# Editing a minibinder against a DUF7487 domain-containing protein

Target, a DUF7487 domain-containing protein from a viral metagenome: MIQNKDEIQKKCKITSLQNWGVEHPSQNPEVMDKCSKNAYKLKDFTLPSGNIIKIQGYENYALDEILQDGILEEDIINGCKNVPEIWYEDENKKKHRHYVDIFIPSQNRCIEVKSTWTAEKKKDCIFLKQQACKALGYNYEIWVYNANGKKVECHT

Starting binder: NPSSASRRRRFRAQQIAPQLRFLMNFLERLEARRRRDGGNSKKIEEAIRQTRENIAQLMRRLIDILNQ

Modelled complex:
């Protein structure tokens, strides 16, 4: 009944643990599987110059669309070592480090890429982060692709 | 107890320095690219213009915060 705030915070904590493992990684096969999938889901994407970057999931669809829109290769930043340092506060005023999937510096623009399944399962965390980053002055978009590479949602 | 708005303004101010550093470094890279390319790319010129505008907006935000 009184569920939304506690459920939101619980989901955000679960998502964070799933990205880095859990308190007891050997005891939760679902979380172990996700940690393994993250390690094995890095793939190459070849930019127009021939440079190769490492990406995950449906980011190839987003990058194809960004490049088709005429965005300079130099204006596309990805990777946790390369994206800008963004800190946001959650509802409890606790600070978190956010690593955006794609950043376009000339447009001060973050693009977070999700599958339809991931967007539905993590929507509480996704929109919390979006609103927090917008409050910091970023343009922040969430692009949702299906498995066929069609963008089916765009949240701005 | 400061207001929630005051805390949020201070937090945003603390984020401005790294944002400015990132954009200023990026602007330097774009300007170096323009020099190498001879200044004939509309895409590079537009990226430079937009980056300068974003820097100016961040500076205005900092000034607004300091005036409160």
């Amino acid at each position: 009944m009184i569920q939304n705030k506690d459920e939101i915070q619980k989901k955000c904590k679960i998502t964070s643990l799933q990205n880095w493992g859990v308190e007891h990684p050997s005891q939760n096969p679902e979380v172990m599987d996700k940690c393994s999938k993250n390690a094995y889901k890095l793939k190459d994407f070849t930019l127009p110059s021939g440079n190769i970057i490492k990406i995950q999931g449906y980011e190839n669809y987003a990058l194809d669309e960004i490049l088709q829109d005429g965005i300079l290769e130099e204006d596309i930043i990805n990777g946790c070592k390369n994206v800008p340092e963004i800190w946001y506060e959650d509802e409890n005023k606790k600070k978190h480090r956010h690593y955006v999937d794609i950043f376009i510096p000339s447009q001060n623009r973050c693009i977070e890429v999700k599958s339809t399944w991931t967007a539905e399962k993590k929507k509480d965390c996704i929109f919390l982060k979006q609103q927090a980053c917008k409050a910091l002055g970023y343009n922040y978009e969430i692009w949702v692709y299906n498995a066929n590479g069609k963008k089916v949602e765009c949240h701005t | 107890n400061p207001s929630s708005a005051s805390r949020r303004r201070r937090f945003r101010a603390q984020q401005i320095a790294p944002q400015l550093r990132f954009l200023m470094n990026f602007l330097e890279r774009l300007e170096a690219r323009r020099r190498r390319d001879g200044g004939n790319s509309k895409k590079i010129e537009e990226a430079i213009r937009q980056t300068r505008e974003n820097i100016a907006q961040l500076m205005r935000r900092l000034i607004d915060i300091l005036n409160q």

All structures and outcomes here were computed rather than measured, with each effect judged by comparing predicted interfaces.

## R12M/Q15I

R12M/Q15I was a large predicted loss for binding. On the binder's first helix, Met12 still packed on target Leu136, and Ile15 on target Trp87 and Leu136. Isoleucine could not replace Gln15's hydrogen bond to the Trp87 backbone, which may have contributed, though neither edit was tested alone.

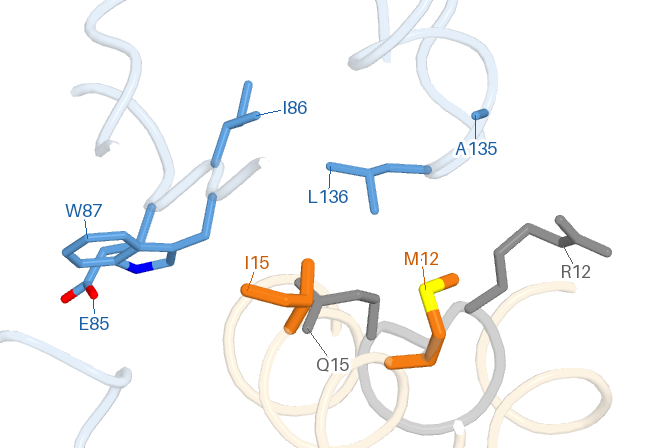
R12M/Q15I near target Trp87 and Leu136, with old side chains gray, new ones orange and target residues blue. Throughout, dashed lines are the polar contacts of just the one model drawn; the discussion ignores those that don't recur across predictions.

## F26Q/R29W

Introduced into the working design, F26Q/R29W produced a steep loss in predicted binding. Phe26, on the first helix, had rested against target Asp75, Pro105 and Ser106, while Arg29 had no steady partner. The variant could not be placed reliably. Losing the aromatic surface is a plausible cause, but the added tryptophan may also have interfered.

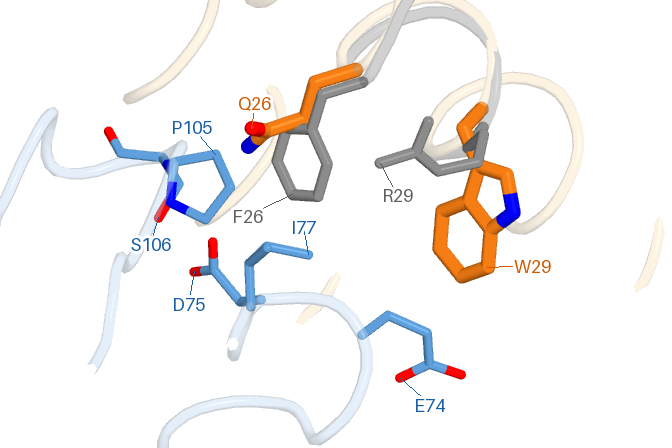
F26Q/R29W laid onto the earlier pose, near target Asp75, Pro105 and Ser106.

## A47G/R61S

The predicted consequence of A47G/R61S was much weaker binding. On the second helix, Ala47 had brushed target Leu72, Asp75 and Ser106, whereas glycine grazed only Ser106. Ser61 lost arginine's packing on target Gly137. Besides trimming contact, the pair may have loosened the helix, as glycine often does.

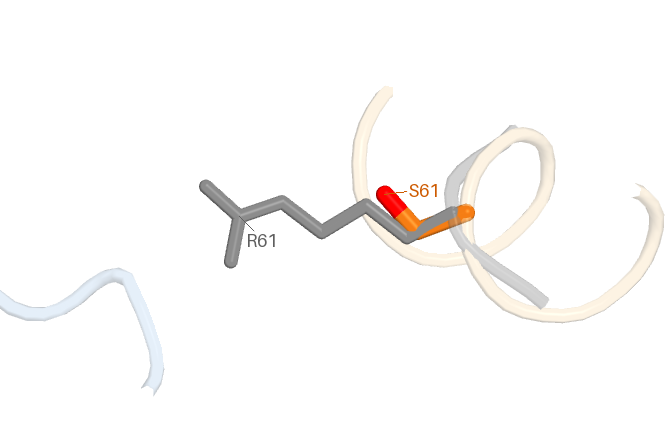
R61S, with the old binder laid onto the new pose and no target residue close enough to draw.

## R33E/K43M

Predicted binding with R33E/K43M worsened sharply, and no dependable pose emerged. Binder Arg33 had formed a salt bridge with target Glu74, and Lys43 had packed on target Gly70 and Leu72. Glutamate at 33 would face a like charge, a likely penalty that cannot be separated from the effect of Met43.

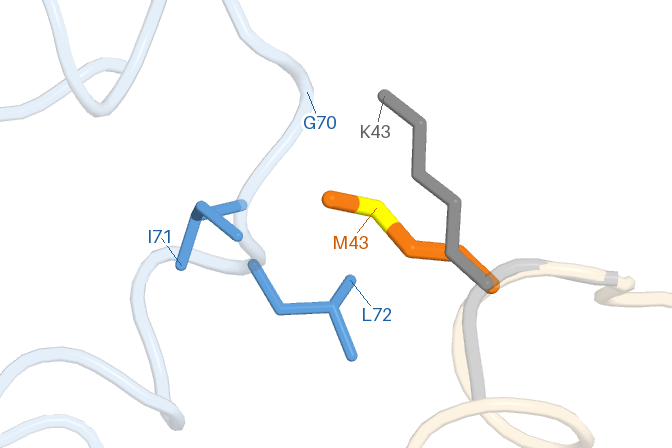
K43M laid onto the earlier pose, beside target Gly70, Ile71 and Leu72.

## F22W/L23K

F22W/L23K was a major predicted loss, leaving the binder's placement uncertain. Its Phe22 had sat against a hydrophobic patch of target Ile77, Pro84, Phe103 and Pro105, with Leu23 also on Pro105. Tryptophan may have been too bulky there, or lysine's charge unwelcome.

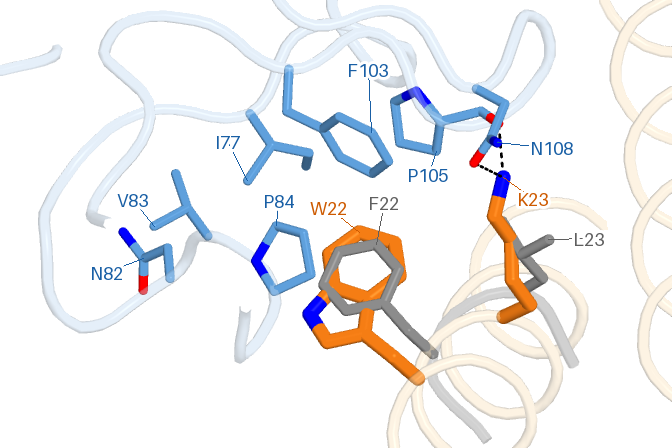
F22W/L23K near target Ile77, Pro84, Phe103 and Pro105.

## F22V/L23F

In the working design, F22V/L23F produced a large drop in expected binding, again without a trustworthy pose. Both binder positions stayed hydrophobic, so shape probably mattered too: valine has less reach than phenylalanine toward target Pro84 and Phe103, and a ring at 23 might not compensate.

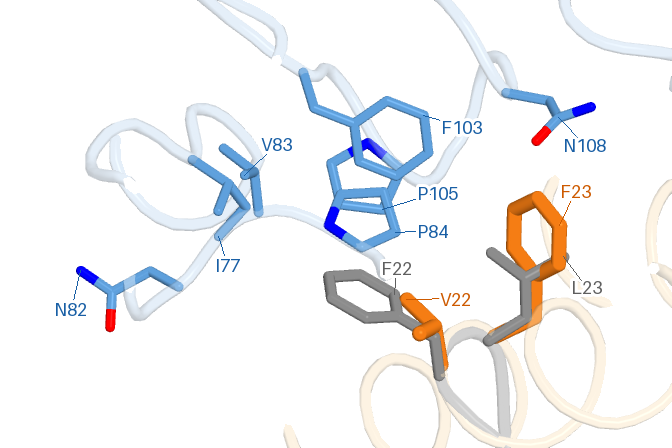
F22V/L23F laid onto the earlier pose, near target Pro84, Phe103 and Pro105.

## R7K/R33D

The modelled consequence of R7K/R33D was greatly weakened binding, with no reliable placement. Binder Arg7 had been near target Lys93, and lysine retained that like charge. The more drastic change replaced Arg33, the partner of target Glu74, with an acid. Repulsion would fit both this result and the R33E design.

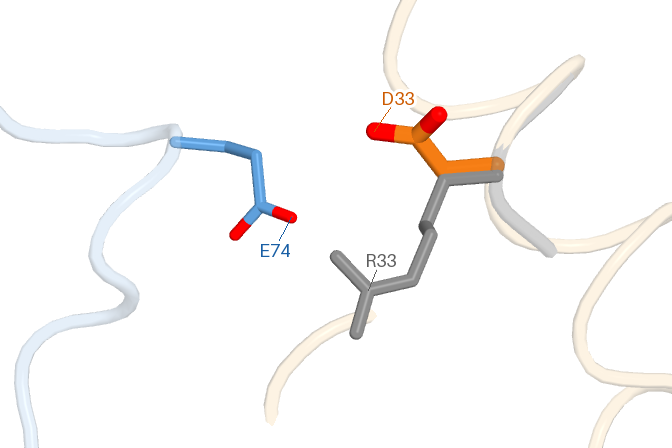
R33D laid onto the earlier pose, beside target Glu74.

## F11M/K43I

Computed binding with F11M/K43I worsened greatly, and the pose was unresolved. Binder Phe11 had lain against target Trp87, Tyr88, Glu89 and Lys95, a surface that flexible methionine may cover less well. Branched Ile43 might also have fitted target Gly70 and Leu72 less well than the long lysine.

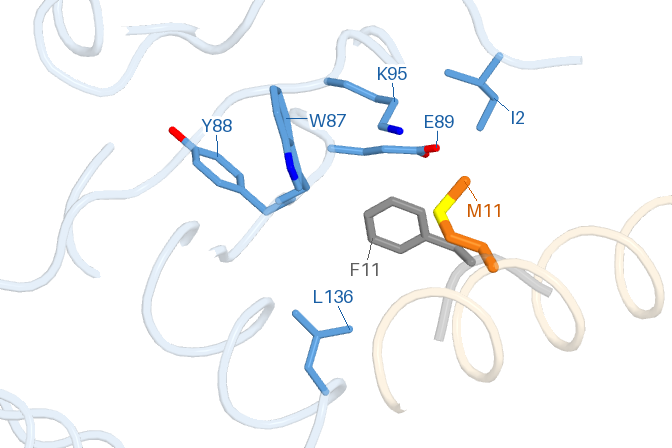
F11M near target Trp87, Tyr88, Glu89 and Lys95.

## F11L/F22M

F11L/F22M was a predicted loss for binding, though a milder one. Binder Leu11 had no steady contact where phenylalanine had packed. Met22 held target Pro84 and Phe103 and reached Val83, but let go of Ile77 and Pro105. Binder Arg33 added packing on target Glu74. Aliphatic chains seemed to be incomplete substitutes for these rings.

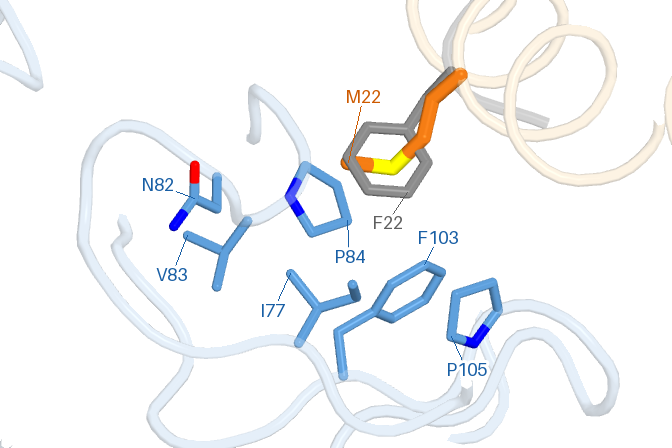
F22M near target Val83, Pro84 and Phe103.

## Q19N/L23F

Added to the working design, Q19N/L23F produced a heavy predicted loss. Binder Gln19 had hydrogen-bonded to the target's Leu136 backbone and packed on Tyr138; the shorter asparagine only hydrogen-bonded to Tyr138. Phe23 kept target Pro105 and added Phe103, and binder Asn54 gained a hydrogen bond to the Pro105 backbone, but Phe22 left target Ile77. Lost reach at 19 or crowding at 23 could have outweighed the additions.

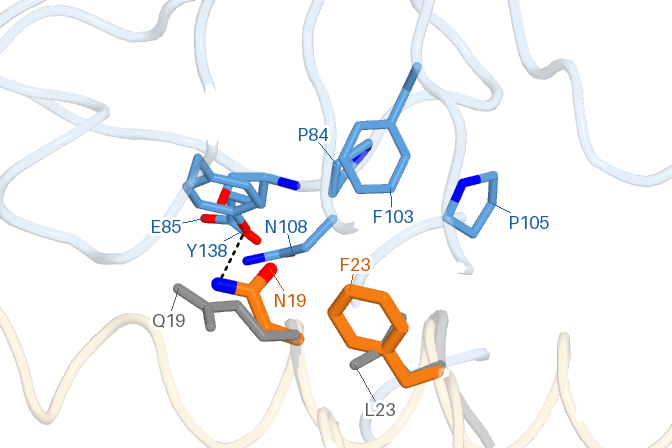
Q19N/L23F near target Phe103, Pro105 and Tyr138, with the old binder laid onto the new pose.

## F22E/I44M

The expected consequence of F22E/I44M was far weaker binding, with no credible pose. Binder Ile44 had only grazed target Leu72, so suspicion falls mainly on Glu22, which would bring a charge to the hydrophobic patch around target Phe103.

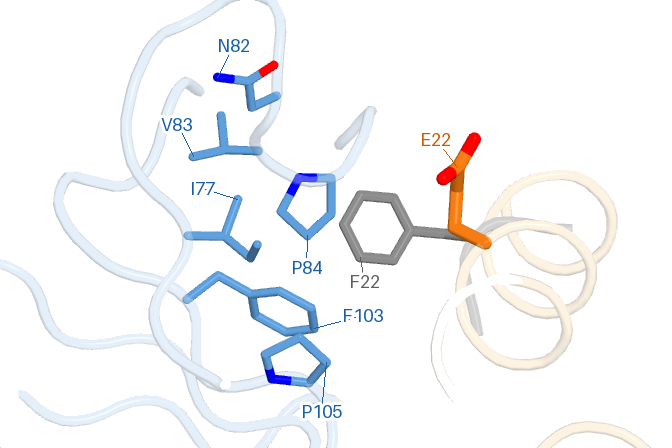
F22E near target Ile77, Pro84, Phe103 and Pro105.

## A47L/N54E

Predicted binding with A47L/N54E fell steeply, and the binder found no settled position. Its Asn54 had hydrogen-bonded to the target's Ser106 backbone and packed on Asn108. Glutamate lacks asparagine's amide donor, while leucine may have crowded the spot where Ala47 skimmed target Leu72, Asp75 and Ser106.

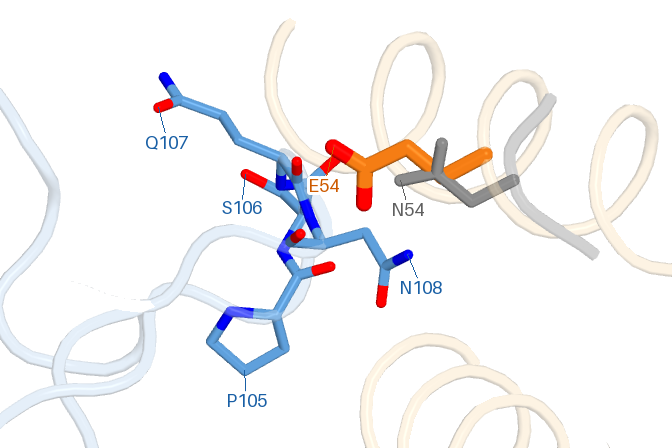
N54E laid onto the earlier pose, near target Ser106 and Asn108.

## R12M/Q57R

R12M/Q57R was a large predicted gain and became the working design. Met12 kept the packing on target Leu136. On the second helix, Gln57 had lacked a steady partner, whereas the longer arginine hydrogen-bonded to the target's Gly137 backbone. Binder Leu23 gained target Asn108, and Thr51 formed a backbone-to-backbone hydrogen bond with target Ser106, although Phe22 lost target Ile77.

Since R12M had also appeared in a losing pair, Arg57 is the likelier contributor, but it was never isolated.

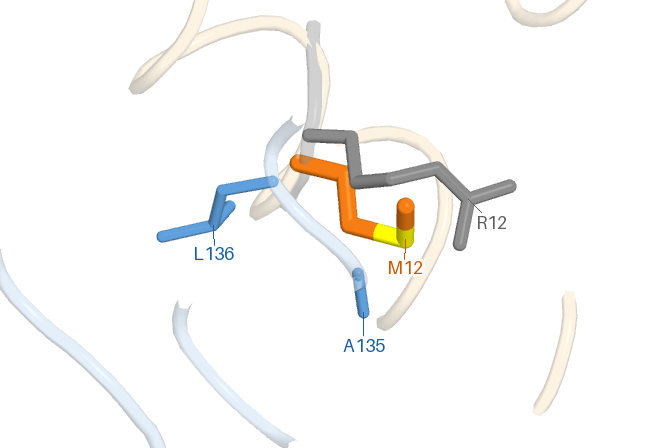
R12M beside target Ala135 and Leu136.

## F11W/R61L

Introduced into the new working design, F11W/R61L produced a gain in predicted binding, and both edits were carried forward. Trp11 retained target Trp87, Tyr88, Glu89 and Lys95 and extended to Leu136, suggesting that this surface suits a broad ring. Arg61 had by now hydrogen-bonded to the target's Ala135 backbone; leucine only skimmed Ala135, Leu136 and Gly137.

Binder Arg8 gained a salt bridge with target Glu89, and Asn54 packed on target Gln107. Binder Gln15 lost its hydrogen bond and packing with target Trp87, so that bond was apparently dispensable here.

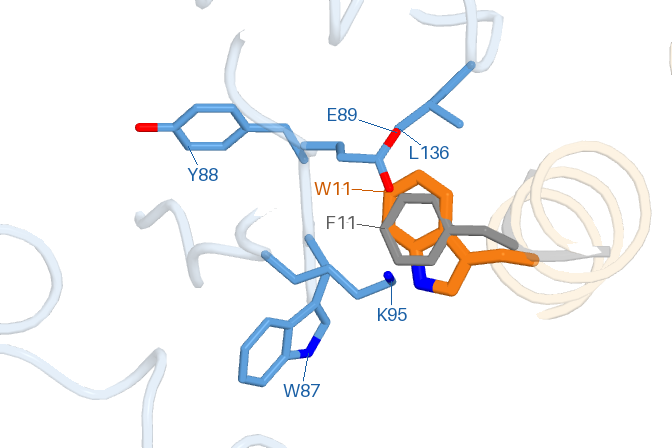
F11W near target Trp87, Tyr88, Glu89, Lys95 and Leu136.

## Q19R/Q50E

The predicted consequence of Q19R/Q50E was severely weakened binding. Arg19 kept the hydrogen bond to the target's Leu136 backbone, but traded the one Gln19 now made with Asn108 for one with Tyr138. Glu50 still packed on target Ser106, without glutamine's hydrogen bond.

Binder Gln15 regained target Trp87, but Trp11, Phe22 and Leu23 lost target Leu136, Pro84 and Asn108, respectively. The new charges may have disturbed the wider fit.

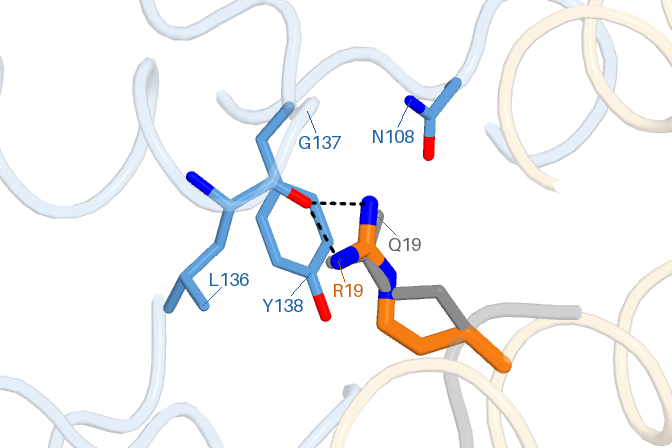
Q19R near target Asn108, Leu136 and Tyr138.

## E46R/Q50L

Predicted binding with E46R/Q50L held about level, and the working design stayed unchanged. Binder Glu46 had no steady contact, and arginine only brushed target Ile71 and Gln107. Leu50 gave up the hydrogen bond to target Ser106 but packed on Ser106 and Gln107, perhaps an even trade.

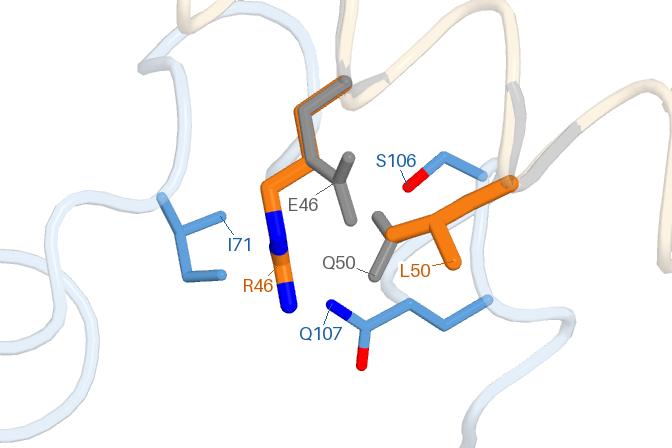
E46R/Q50L near target Ile71, Ser106 and Gln107, with the old binder laid onto the new pose.

## What the predictions favor

The best design carried F11W/R12M/Q57R/R61L. It was predicted to bind far better than the start, with a confidently modelled interface.

Final binder: NPSSASRRRRWMAQQIAPQLRFLMNFLERLEARRRRDGGNSKKIEEAIRQTRENIARLMRLLIDILNQ

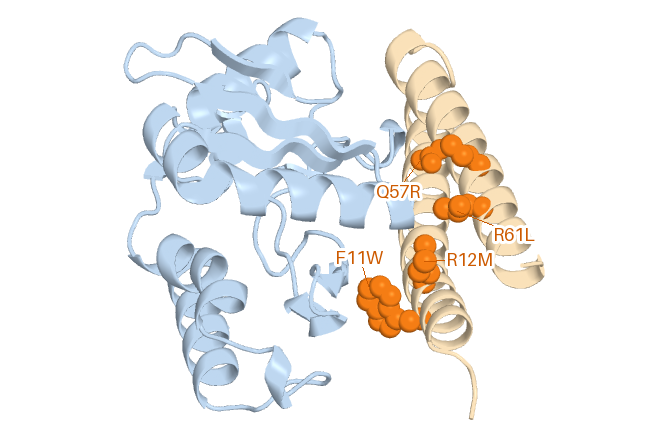
The final complex, with the target pale blue, the binder pale orange and side chains that differ from the start as orange spheres.

Because edits came in pairs, these preferences are inferences. On the binder's first helix, the predictions favor a broad aromatic at 11 against target Trp87 through Glu89, Phe22 and Leu23 on the patch around target Phe103 and Pro105, and Phe26 beside target Pro105 and Ser106. Gln19 suits the target's Asn108 and Leu136 backbone, while arginines at 8 and 33 complement target Glu89 and Glu74.

On the second helix, they favor Lys43 against target Leu72, a small alanine at 47, Asn54 at the target's Ser106 backbone and Arg57 reaching its Gly137 backbone. Position 50 appears to accept glutamine or leucine, and 61 tolerates leucine.

The changes to avoid are those found in designs predicted to bind worse: acids at 33, 50 or 54, charges at 22 or 23, a longer or shorter side chain at 19, and loss of the rings at 11, 22 or 26. More bulk at 22 or 23 also looks risky.